The target was the bacterial copper resistance protein CopZ.

Target sequence: MSTTQKTLHVKGMSCGNCAKHVEKAVGALEGVETVAVVLDKEQVTVAFRDDATTLDAISKAIVDADYEVVGEIEG

Starting nanobody, numbered sequentially along its chain: DVQLVESGGGLVQPGGSLRLSCAASGFTFSRYNMGWFRQAPGKEREFIGAIGPSGKLLYYAVSEWGRFTISRDNSKNTLYLQMNSLRPEDTAVYYCAALDDGNLDYEDDFDYWGQGTLVTVSS

Predicted starting complex, target first:
């Protein structure tokens, strides 16, 4: 029950403004501590508390913001 | 009369670390996205990354974010760039910049800019 860090491959972030939308959508979820976007790799890395949210909820927030979650990236 | 003043630059050996500071005045710091840029001699200015008003939202243009950490202290109106594992190719003038928390693209239109601080990485 501690902070977990995961990286997702997210398509549809074609510009910095699009990445900002993803950051804000994920950052609004309770339990999300940080959201880091690396635009050129189409990656979103989130740090979140396991007892407050899940990777599935984070992925749903991204999809609900009209971006595609391809899957989780190991590294 | 907005001012951004970078400091902390200097000469450092390869593999070393530096922390740059950017002192801000003349605007409501806690309402702005803050960013770091650099420009090496003879090259175009490069965007390093940005940090949102609360400090929770981080944006990095390229994969080099692993060696660099952006942070901010809104109680001191100061932006920081922690640079680790420095390499000779990191030699550049480093600039801080401020972007209103509107719908602006991180890569295009920062509103205010500092004068820069020089970082030299040399053995």
């Amino acid at each position: 029950m501690s902070t977990t860090q995961k990286t997702l491959h997210v398509k549809g972030m074609s510009c910095g403004n699009c990445a900002k939308h993803v950051e804000k959508a994920v950052g609004a979820l309770e339990g999300v501590e940080t959201v880091a976007v690396v635009l050129d790799k189409e990656q979103v890395t989130v740090a979140f508390r396991d007892d407050a949210t899940t990777l599935d909820a984070i992925s749903k927030a991204i999809v609900d913001a009209d971006y595609e979650v391809v899957g989780e990236i190991e590294g | 009369d907005v001012q951004l003043v970078e400091s902390g630059g200097g000469l450092v050996q390869p593999g070393g670390s530096l922390r740059l500071s950017c002192a801000a005045s003349g605007f409501t710091f806690s309402r702005y996205n803050m960013g770091w840029f650099r420009q090496a001699p003879g090259k175009e200015r490069e965007f390093i990354g940005a940090i949102g008003p609360s400090g929770k939202l981080l944006y990095y243009a390229v994969s080099e974010w692993g060696r660099f950490t952006i942070s901010r202290d809104n109680s001191k109106n100061t932006l920081y760039l922690q640079m680790n594992s420095l390499r000779p190719e990191d030699t550049a003038v480093y600039y801080c910049a401020a972007l209103d928390d509107g719908n602006l693209d991180y890569e295009d239109d920062f509103d205010y800019w500092g004068q820069g601080t020089l970082v030299t990485v040399s053995s």

All structures and effects on binding described here were computed predictions, not laboratory measurements.

## Round 1: Asn33Gly

Asn33Gly removed a side chain in the binder's CDR1 that only grazed target Lys20. Relative to the starting design, predicted binding was about unchanged. The variant could not be placed reliably on the target, but the result suggested that the asparagine contributed little. The starting design remained the current lead.

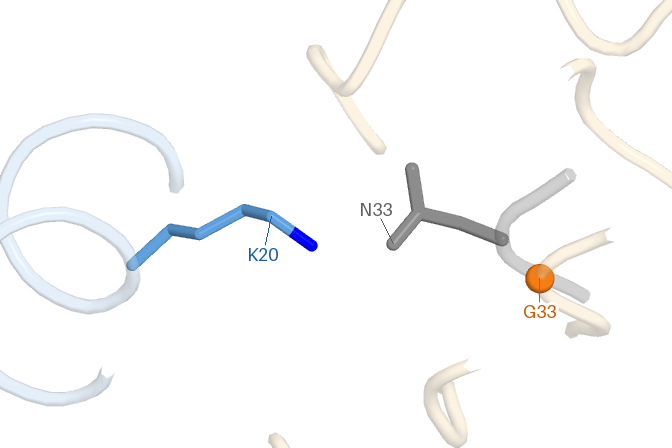
Asn33Gly beside target Lys20, with the old side chain in gray, the new residue in orange and the target in blue. The close-ups each come from a single predicted structure, whose polar contacts are dashed; a bond that most other predictions lack is treated as absent in the text.

## Round 2: Asn33Asp

Asn33Asp put a negative charge at the same position, on the fringe of target Lys20. Carrying it, the binder was predicted to bind much like the current lead. Its placement was uncertain, leaving no evidence of a useful charge pair, and Asn33 stayed.

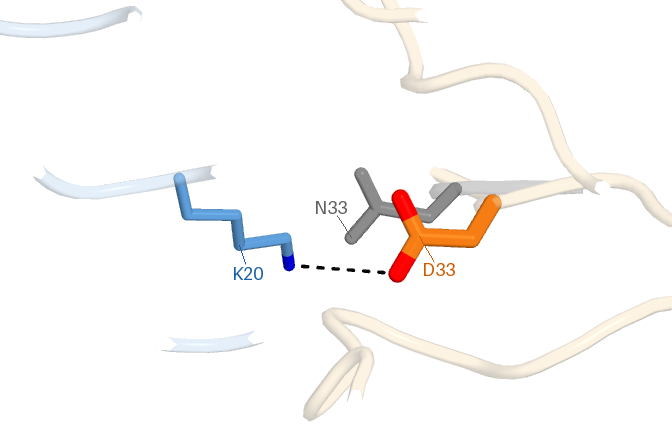
Asn33Asp beside target Lys20.

## Round 3: Tyr59Lys

Tyr59Lys replaced a CDR2 ring that rested against target Gly16, Ala19, Val37 and Leu39. The variant was expected to fall short of the current lead. No dependable pose emerged, but this largely nonpolar patch between helix and strand probably suited an aromatic ring better than a flexible, charged chain.

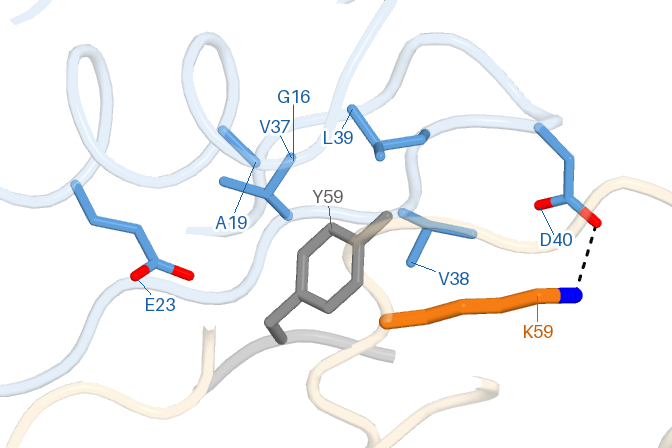
Tyr59Lys with target residues including Gly16, Ala19, Val37 and Leu39.

## Round 4: Gly102Arg and Phe110Tyr

Gly102Arg and Phe110Tyr changed two CDR3 residues that had no consistent contact with the target. Predicted binding improved greatly, and the variant became the current lead. Neither new residue touched the target steadily, so the contacts did not explain the gain. An effect on loop shape was possible, but this round could not separate the two substitutions.

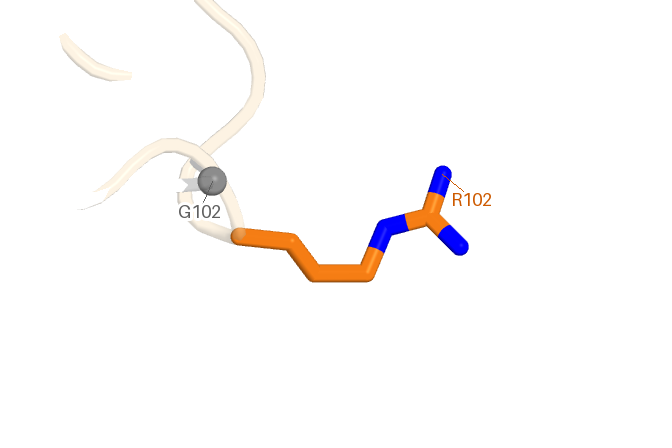
Gly102Arg, with no target residue near enough to be drawn.

## Round 5: Leu58Tyr and Tyr106Asp

Leu58Tyr was paired with Tyr106Asp. Binder Leu58 lay against target Ala36 and formed backbone hydrogen bonds with target Val35 and Val37, while binder Tyr106 leaned on target Lys20 and hydrogen-bonded to Glu23. Carrying both substitutions, the binder was predicted to bind far worse than the current lead.

The complex could not be modelled with confidence. A bulkier residue may have disturbed the strand pairing, or the aspartate may have been repelled by target Glu23.

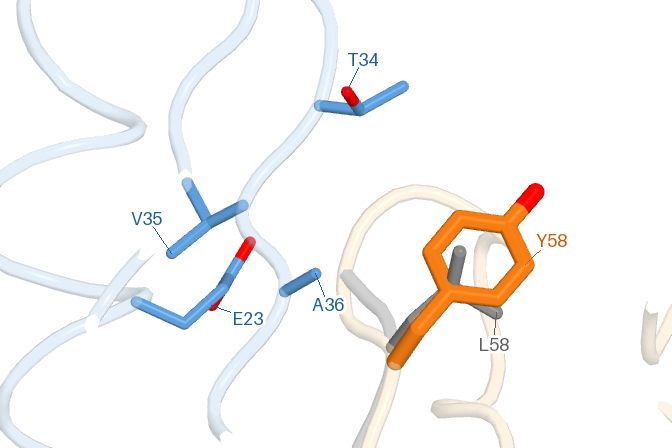
Leu58Tyr with target Glu23, Thr34, Val35 and Ala36.

## Round 6: Asn33Arg and Tyr59Asn

Asn33Arg altered the residue that brushed target Lys20, and Tyr59Asn removed the ring covering target Gly16, Ala19, Val37 and Leu39. Given this pair, the variant was expected to fall far short of the current lead. Its contacts were uncertain. Lost nonpolar packing and repulsion between arginine and the target lysine were both plausible causes.

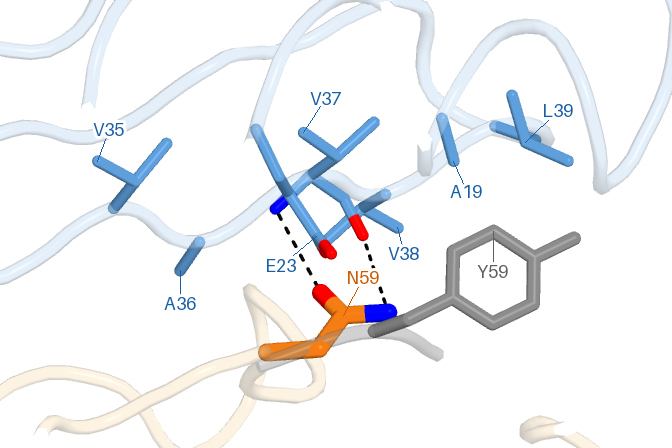
Tyr59Asn with target residues including Ala19, Val37 and Leu39.

## Round 7: Leu58Trp

Leu58Trp enlarged the binder residue that sat on target Ala36 and paired with the backbone of Val35 and Val37. Relative to the current lead, predicted binding deteriorated sharply. No reliable pose was found, although the indole may have been too bulky for a position beside the target's strand.

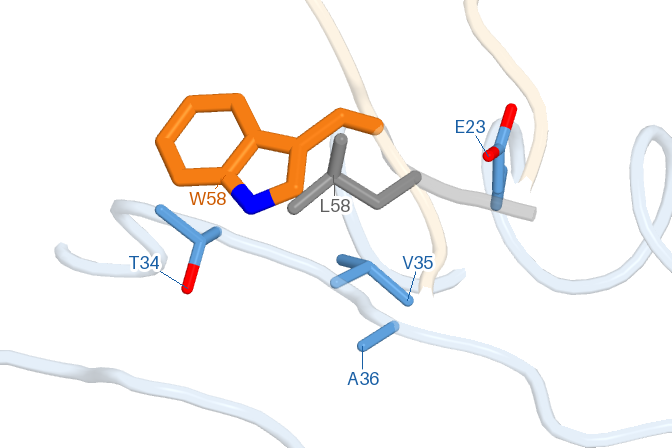
Leu58Trp with target Glu23, Thr34, Val35 and Ala36.

## Round 8: Tyr59Asp and Leu104Gln

Tyr59Asp replaced the ring on target Gly16, Ala19, Val37 and Leu39, while Leu104Gln changed a CDR3 residue that skimmed target Gly16, Asn17 and Lys20. With both, the binder was predicted to bind far worse than the current lead. It could not be positioned with confidence. Burying a carboxylate against nonpolar groups is costly, which may explain the loss, though the glutamine could also have contributed.

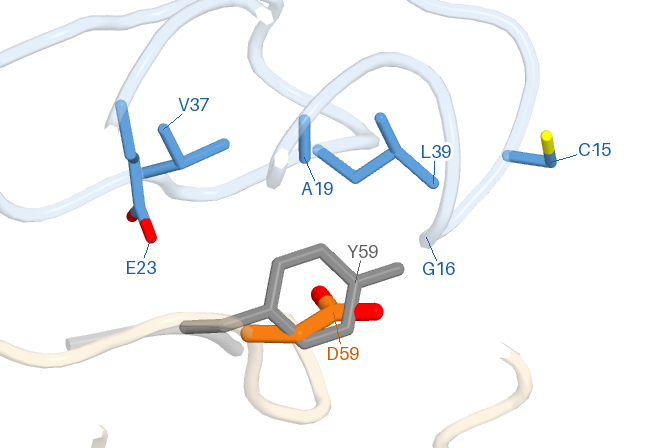
Tyr59Asp, laid onto the earlier design's pose, with target residues including Gly16, Ala19, Val37 and Leu39.

## Round 9: Tyr59Phe

Tyr59Phe removed only the hydroxyl from the ring touching target Gly16, Ala19, Val37 and Leu39. The variant was expected to fall short of the current lead. Phenylalanine still met target Ala19, Val37 and Leu39 but no longer reached Gly16, suggesting that the hydroxyl helped engage the start of the target's helix.

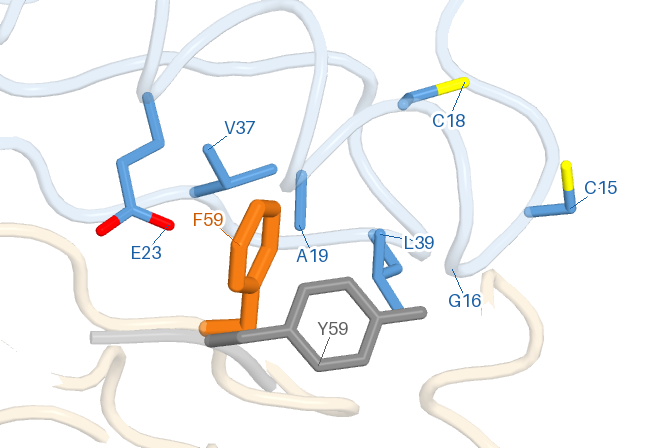
Tyr59Phe with target residues including Cys15, Gly16, Ala19, Val37 and Leu39.

## Round 10: Lys56Leu and Asn103Asp

Lys56Leu came with Asn103Asp. Binder Lys56 hydrogen-bonded to the backbone of target Gly27 and Val32, lay along Glu33 and paired its own backbone with Val35. The backbone of binder Asn103 hydrogen-bonded to target Lys20. Predicted binding deteriorated greatly relative to the current lead.

No trustworthy pose resulted. Leucine cannot donate the side-chain hydrogen bonds that lysine offers to backbone carbonyls, but the new charge in CDR3 might have mattered as much.

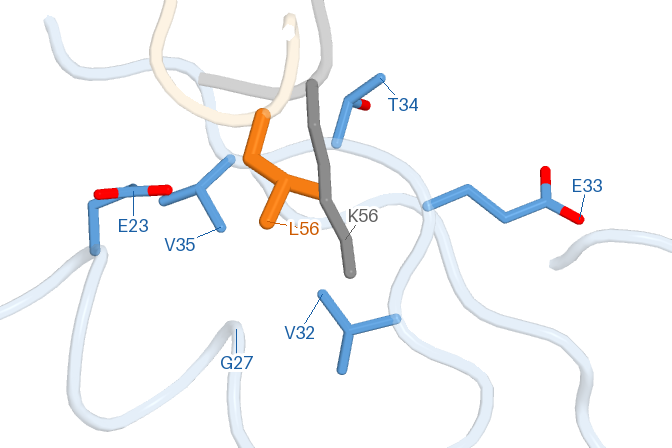
Lys56Leu with target residues including Gly27, Val32, Glu33 and Val35.

## Round 11: Lys56Arg

Lys56Arg kept the positive charge of the residue that contacted target Gly27, Val32, Glu33 and Val35. Carrying arginine, the binder was predicted to bind better than the current lead, and it took that place.

Arg56 preserved the backbone bond to target Val35, lay against Glu23, Gly27, Glu33 and Thr34, and formed a salt bridge with Glu23. Its longer reach and broad guanidinium group probably let it engage the target's helix and strand together.

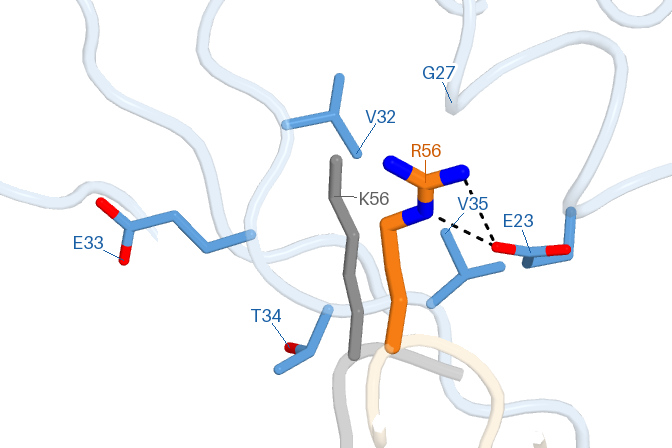
Lys56Arg with target residues including Glu23, Gly27, Glu33 and Thr34.

## Round 12: Leu58Trp

Leu58Trp was tried again, now alongside Arg56, with the leucine still touching target Ala36 and bonded to Val35 and Val37. The variant was expected to fall far short of the current lead. Tryptophan retained both the backbone bonds and the Ala36 contact, so these did not account for the loss. Strain from fitting the larger ring remained a possibility.

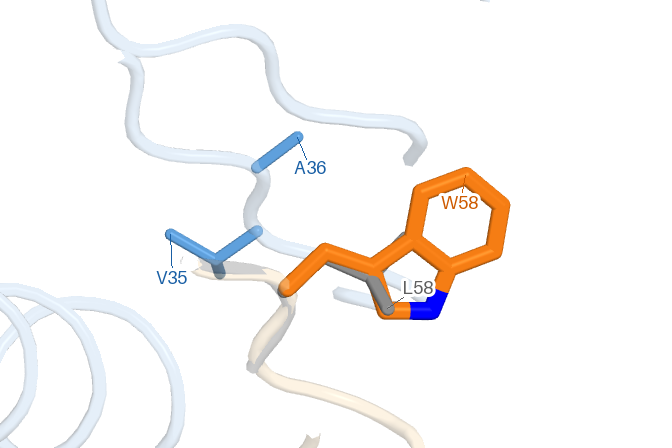
Leu58Trp with target Val35 and Ala36.

## Round 13: Leu58Pro and Arg102Gly

Leu58Pro changed the residue lying along target Val35, Ala36 and Val37, and Arg102Gly changed one whose backbone now hydrogen-bonded to target Lys20. Relative to the current lead, predicted binding deteriorated steeply. The variant had no reliable placement. Proline lacks an amide hydrogen and could have broken the strand pairing, although its effect was not isolated.

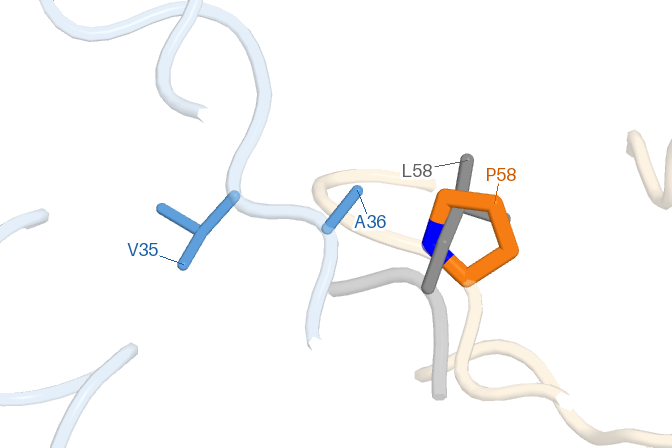
Leu58Pro, laid onto the earlier design's pose, with target Val35 and Ala36.

## Round 14: Tyr59Phe and Asn103Asp

Tyr59Phe was combined with Asn103Asp. In the current lead, Tyr59 covered target Cys15, Gly16, Ala19, Val37 and Leu39 and hydrogen-bonded to the Gly16 backbone, while binder Asn103 touched target Asn17. Carrying the pair, the binder was predicted to bind far worse.

Phe59 lost the hydrogen bond and the Cys15 contact, and Asp103 made no steady contact. Binder Arg56 also lost its packing against target Glu23 and Thr34, and the backbone bond to target Lys20 passed from binder Arg102 to Asp101. Together the substitutions seemed to unsettle both loops.

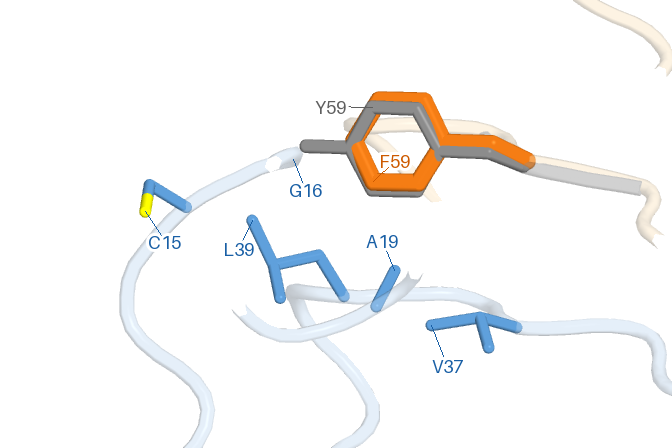
Tyr59Phe with target Cys15, Gly16, Ala19, Val37 and Leu39.

## Round 15: Asn103Ala and Leu104Asp

Asn103Ala and Leu104Asp changed CDR3 neighbors, the first resting on target Asn17 and the second on target Gly16 and Lys20. Given both, the variant was expected to trail the current lead by a wide margin.

Ala103 made a backbone hydrogen bond to target Lys20, but Asp104 only brushed Asn17 and Lys20. Binder Tyr106 gained packing against that lysine, while binder Arg56, Leu57 and Tyr59 lost packing against target Glu23, Lys20 and Cys15, respectively. A poorer fit along the helix apparently outweighed any attraction between aspartate and lysine.

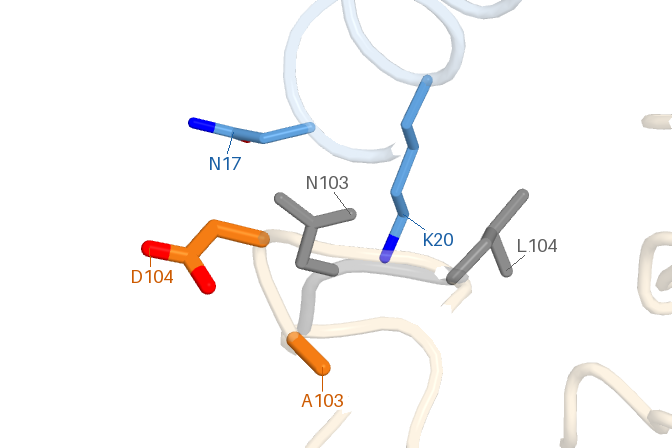
Leu104Asp and Asn103Ala with target Asn17 and Lys20, the old binder laid onto the new pose.

## Round 16: Arg56Asn and Tyr59Leu

Arg56Asn shortened the residue spanning target Glu23, Gly27, Glu33 and Thr34, and Tyr59Leu replaced the ring stretching from target Cys15 and Gly16 across to Val37 and Leu39. Predicted binding fell far below that of the current lead.

Asn56 kept only the backbone bond to target Val35, and Leu59 touched only target Val37 and Leu39. Binder Val62 gained contact with target Asp40, but binder Ser63 lost a hydrogen bond to it and binder Leu104 left target Gly16. Both new side chains seemed too short to reach the helix.

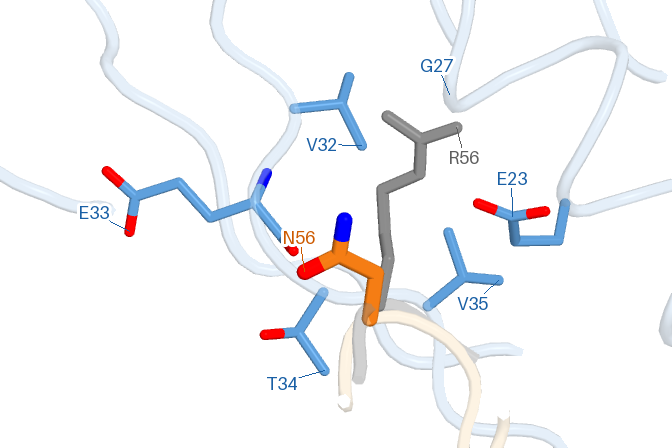
Arg56Asn with target residues including Glu23, Gly27, Glu33 and Val35.

## Round 17: Asp105Tyr

Asp105Tyr replaced a CDR3 side chain that hydrogen-bonded to the backbone of target Gly16. Carrying tyrosine, the binder was predicted to bind far worse than the current lead. The new contacts could not be established. A small carboxylate suits the exposed amide groups at the start of a helix, and a large neutral ring probably could not fill that role.

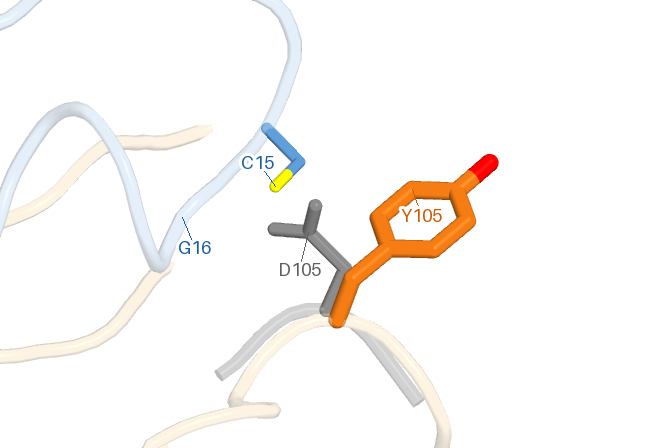
Asp105Tyr, laid onto the earlier design's pose, with target Cys15 and Gly16.

## Round 18: Arg102Gly

Arg102Gly, this time alone, removed the side chain from a residue that bonded to target Lys20 through its backbone. The variant was expected to surpass the current lead, and it was carried forward.

Gly102 kept the backbone bond, while binder Asp101 lost its salt bridge with target Lys20, so the contacts offered no clear reason for the gain. Glycine may have let the loop settle more easily. The result pointed toward Phe110Tyr as the helpful change in round 4, though it was never tried alone, and toward Leu58Pro as the harmful one in round 13.

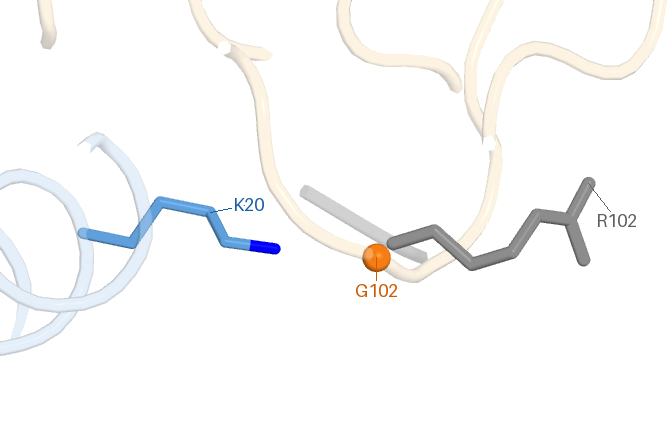
Arg102Gly beside target Lys20.

## Round 19: Tyr59Phe and Asn103Ala

Tyr59Phe and Asn103Ala altered side chains that both now hydrogen-bonded to the backbone of target Gly16. The tyrosine also covered target Cys15, Gly16, Ala19, Val37 and Leu39, and the asparagine touched target Cys15 and Asn17. Relative to the current lead, predicted binding deteriorated greatly, and the pair was not kept.

Phe59 retained its packing except against Cys15, Ala103 scarcely reached Asn17, and neither bonded to Gly16. Losing these polar contacts together was the likely cause.

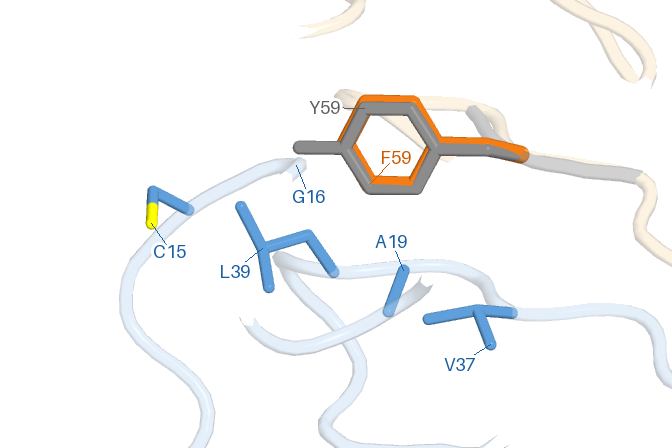
Tyr59Phe with target Cys15, Gly16, Ala19, Val37 and Leu39.

## What the predictions favored

The best design overall came from round 18. It differed from the start by Lys56Arg and Phe110Tyr, had a confidently modelled interface and was predicted to bind far better.

Final sequence: DVQLVESGGGLVQPGGSLRLSCAASGFTFSRYNMGWFRQAPGKEREFIGAIGPSGRLLYYAVSEWGRFTISRDNSKNTLYLQMNSLRPEDTAVYYCAALDDGNLDYEDDYDYWGQGTLVTVSS

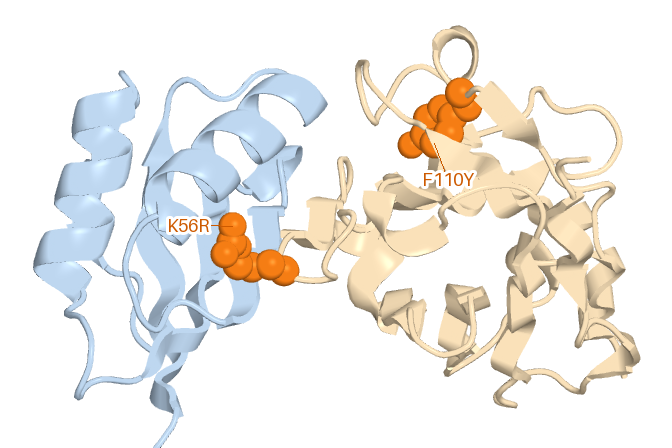
The final complex, with the target in pale blue, the binder in pale orange and the side chains of Arg56 and Tyr110 as orange spheres.

The predictions favored a binder whose backbone at positions 56, 58, 60 and 61 paired with the target from Val35 to Asp40, while its side chains reached the neighboring helix. Position 56 did best with arginine, long and positive enough to meet target Glu23. Position 58 preferred leucine over target Ala36. Position 59 called for tyrosine, with a ring for target Ala19, Val37 and Leu39 and a hydroxyl for the Gly16 backbone.

In CDR3, the favored arrangement had glycine at 102, the small polar Asn103 and Asp105 bonded to target Gly16, and the nonpolar Leu104 against target Gly16 and Lys20, although positions 103 and 104 were changed only in paired substitutions. Binder Tyr110 appeared worth keeping despite having no steady contact. The predictions argued against bulky aromatics or proline at 58, any of the tested replacements for Tyr59 and a large ring at 105, and less directly against shorter, neutral residues at 56 and acidic ones at 103 or 104.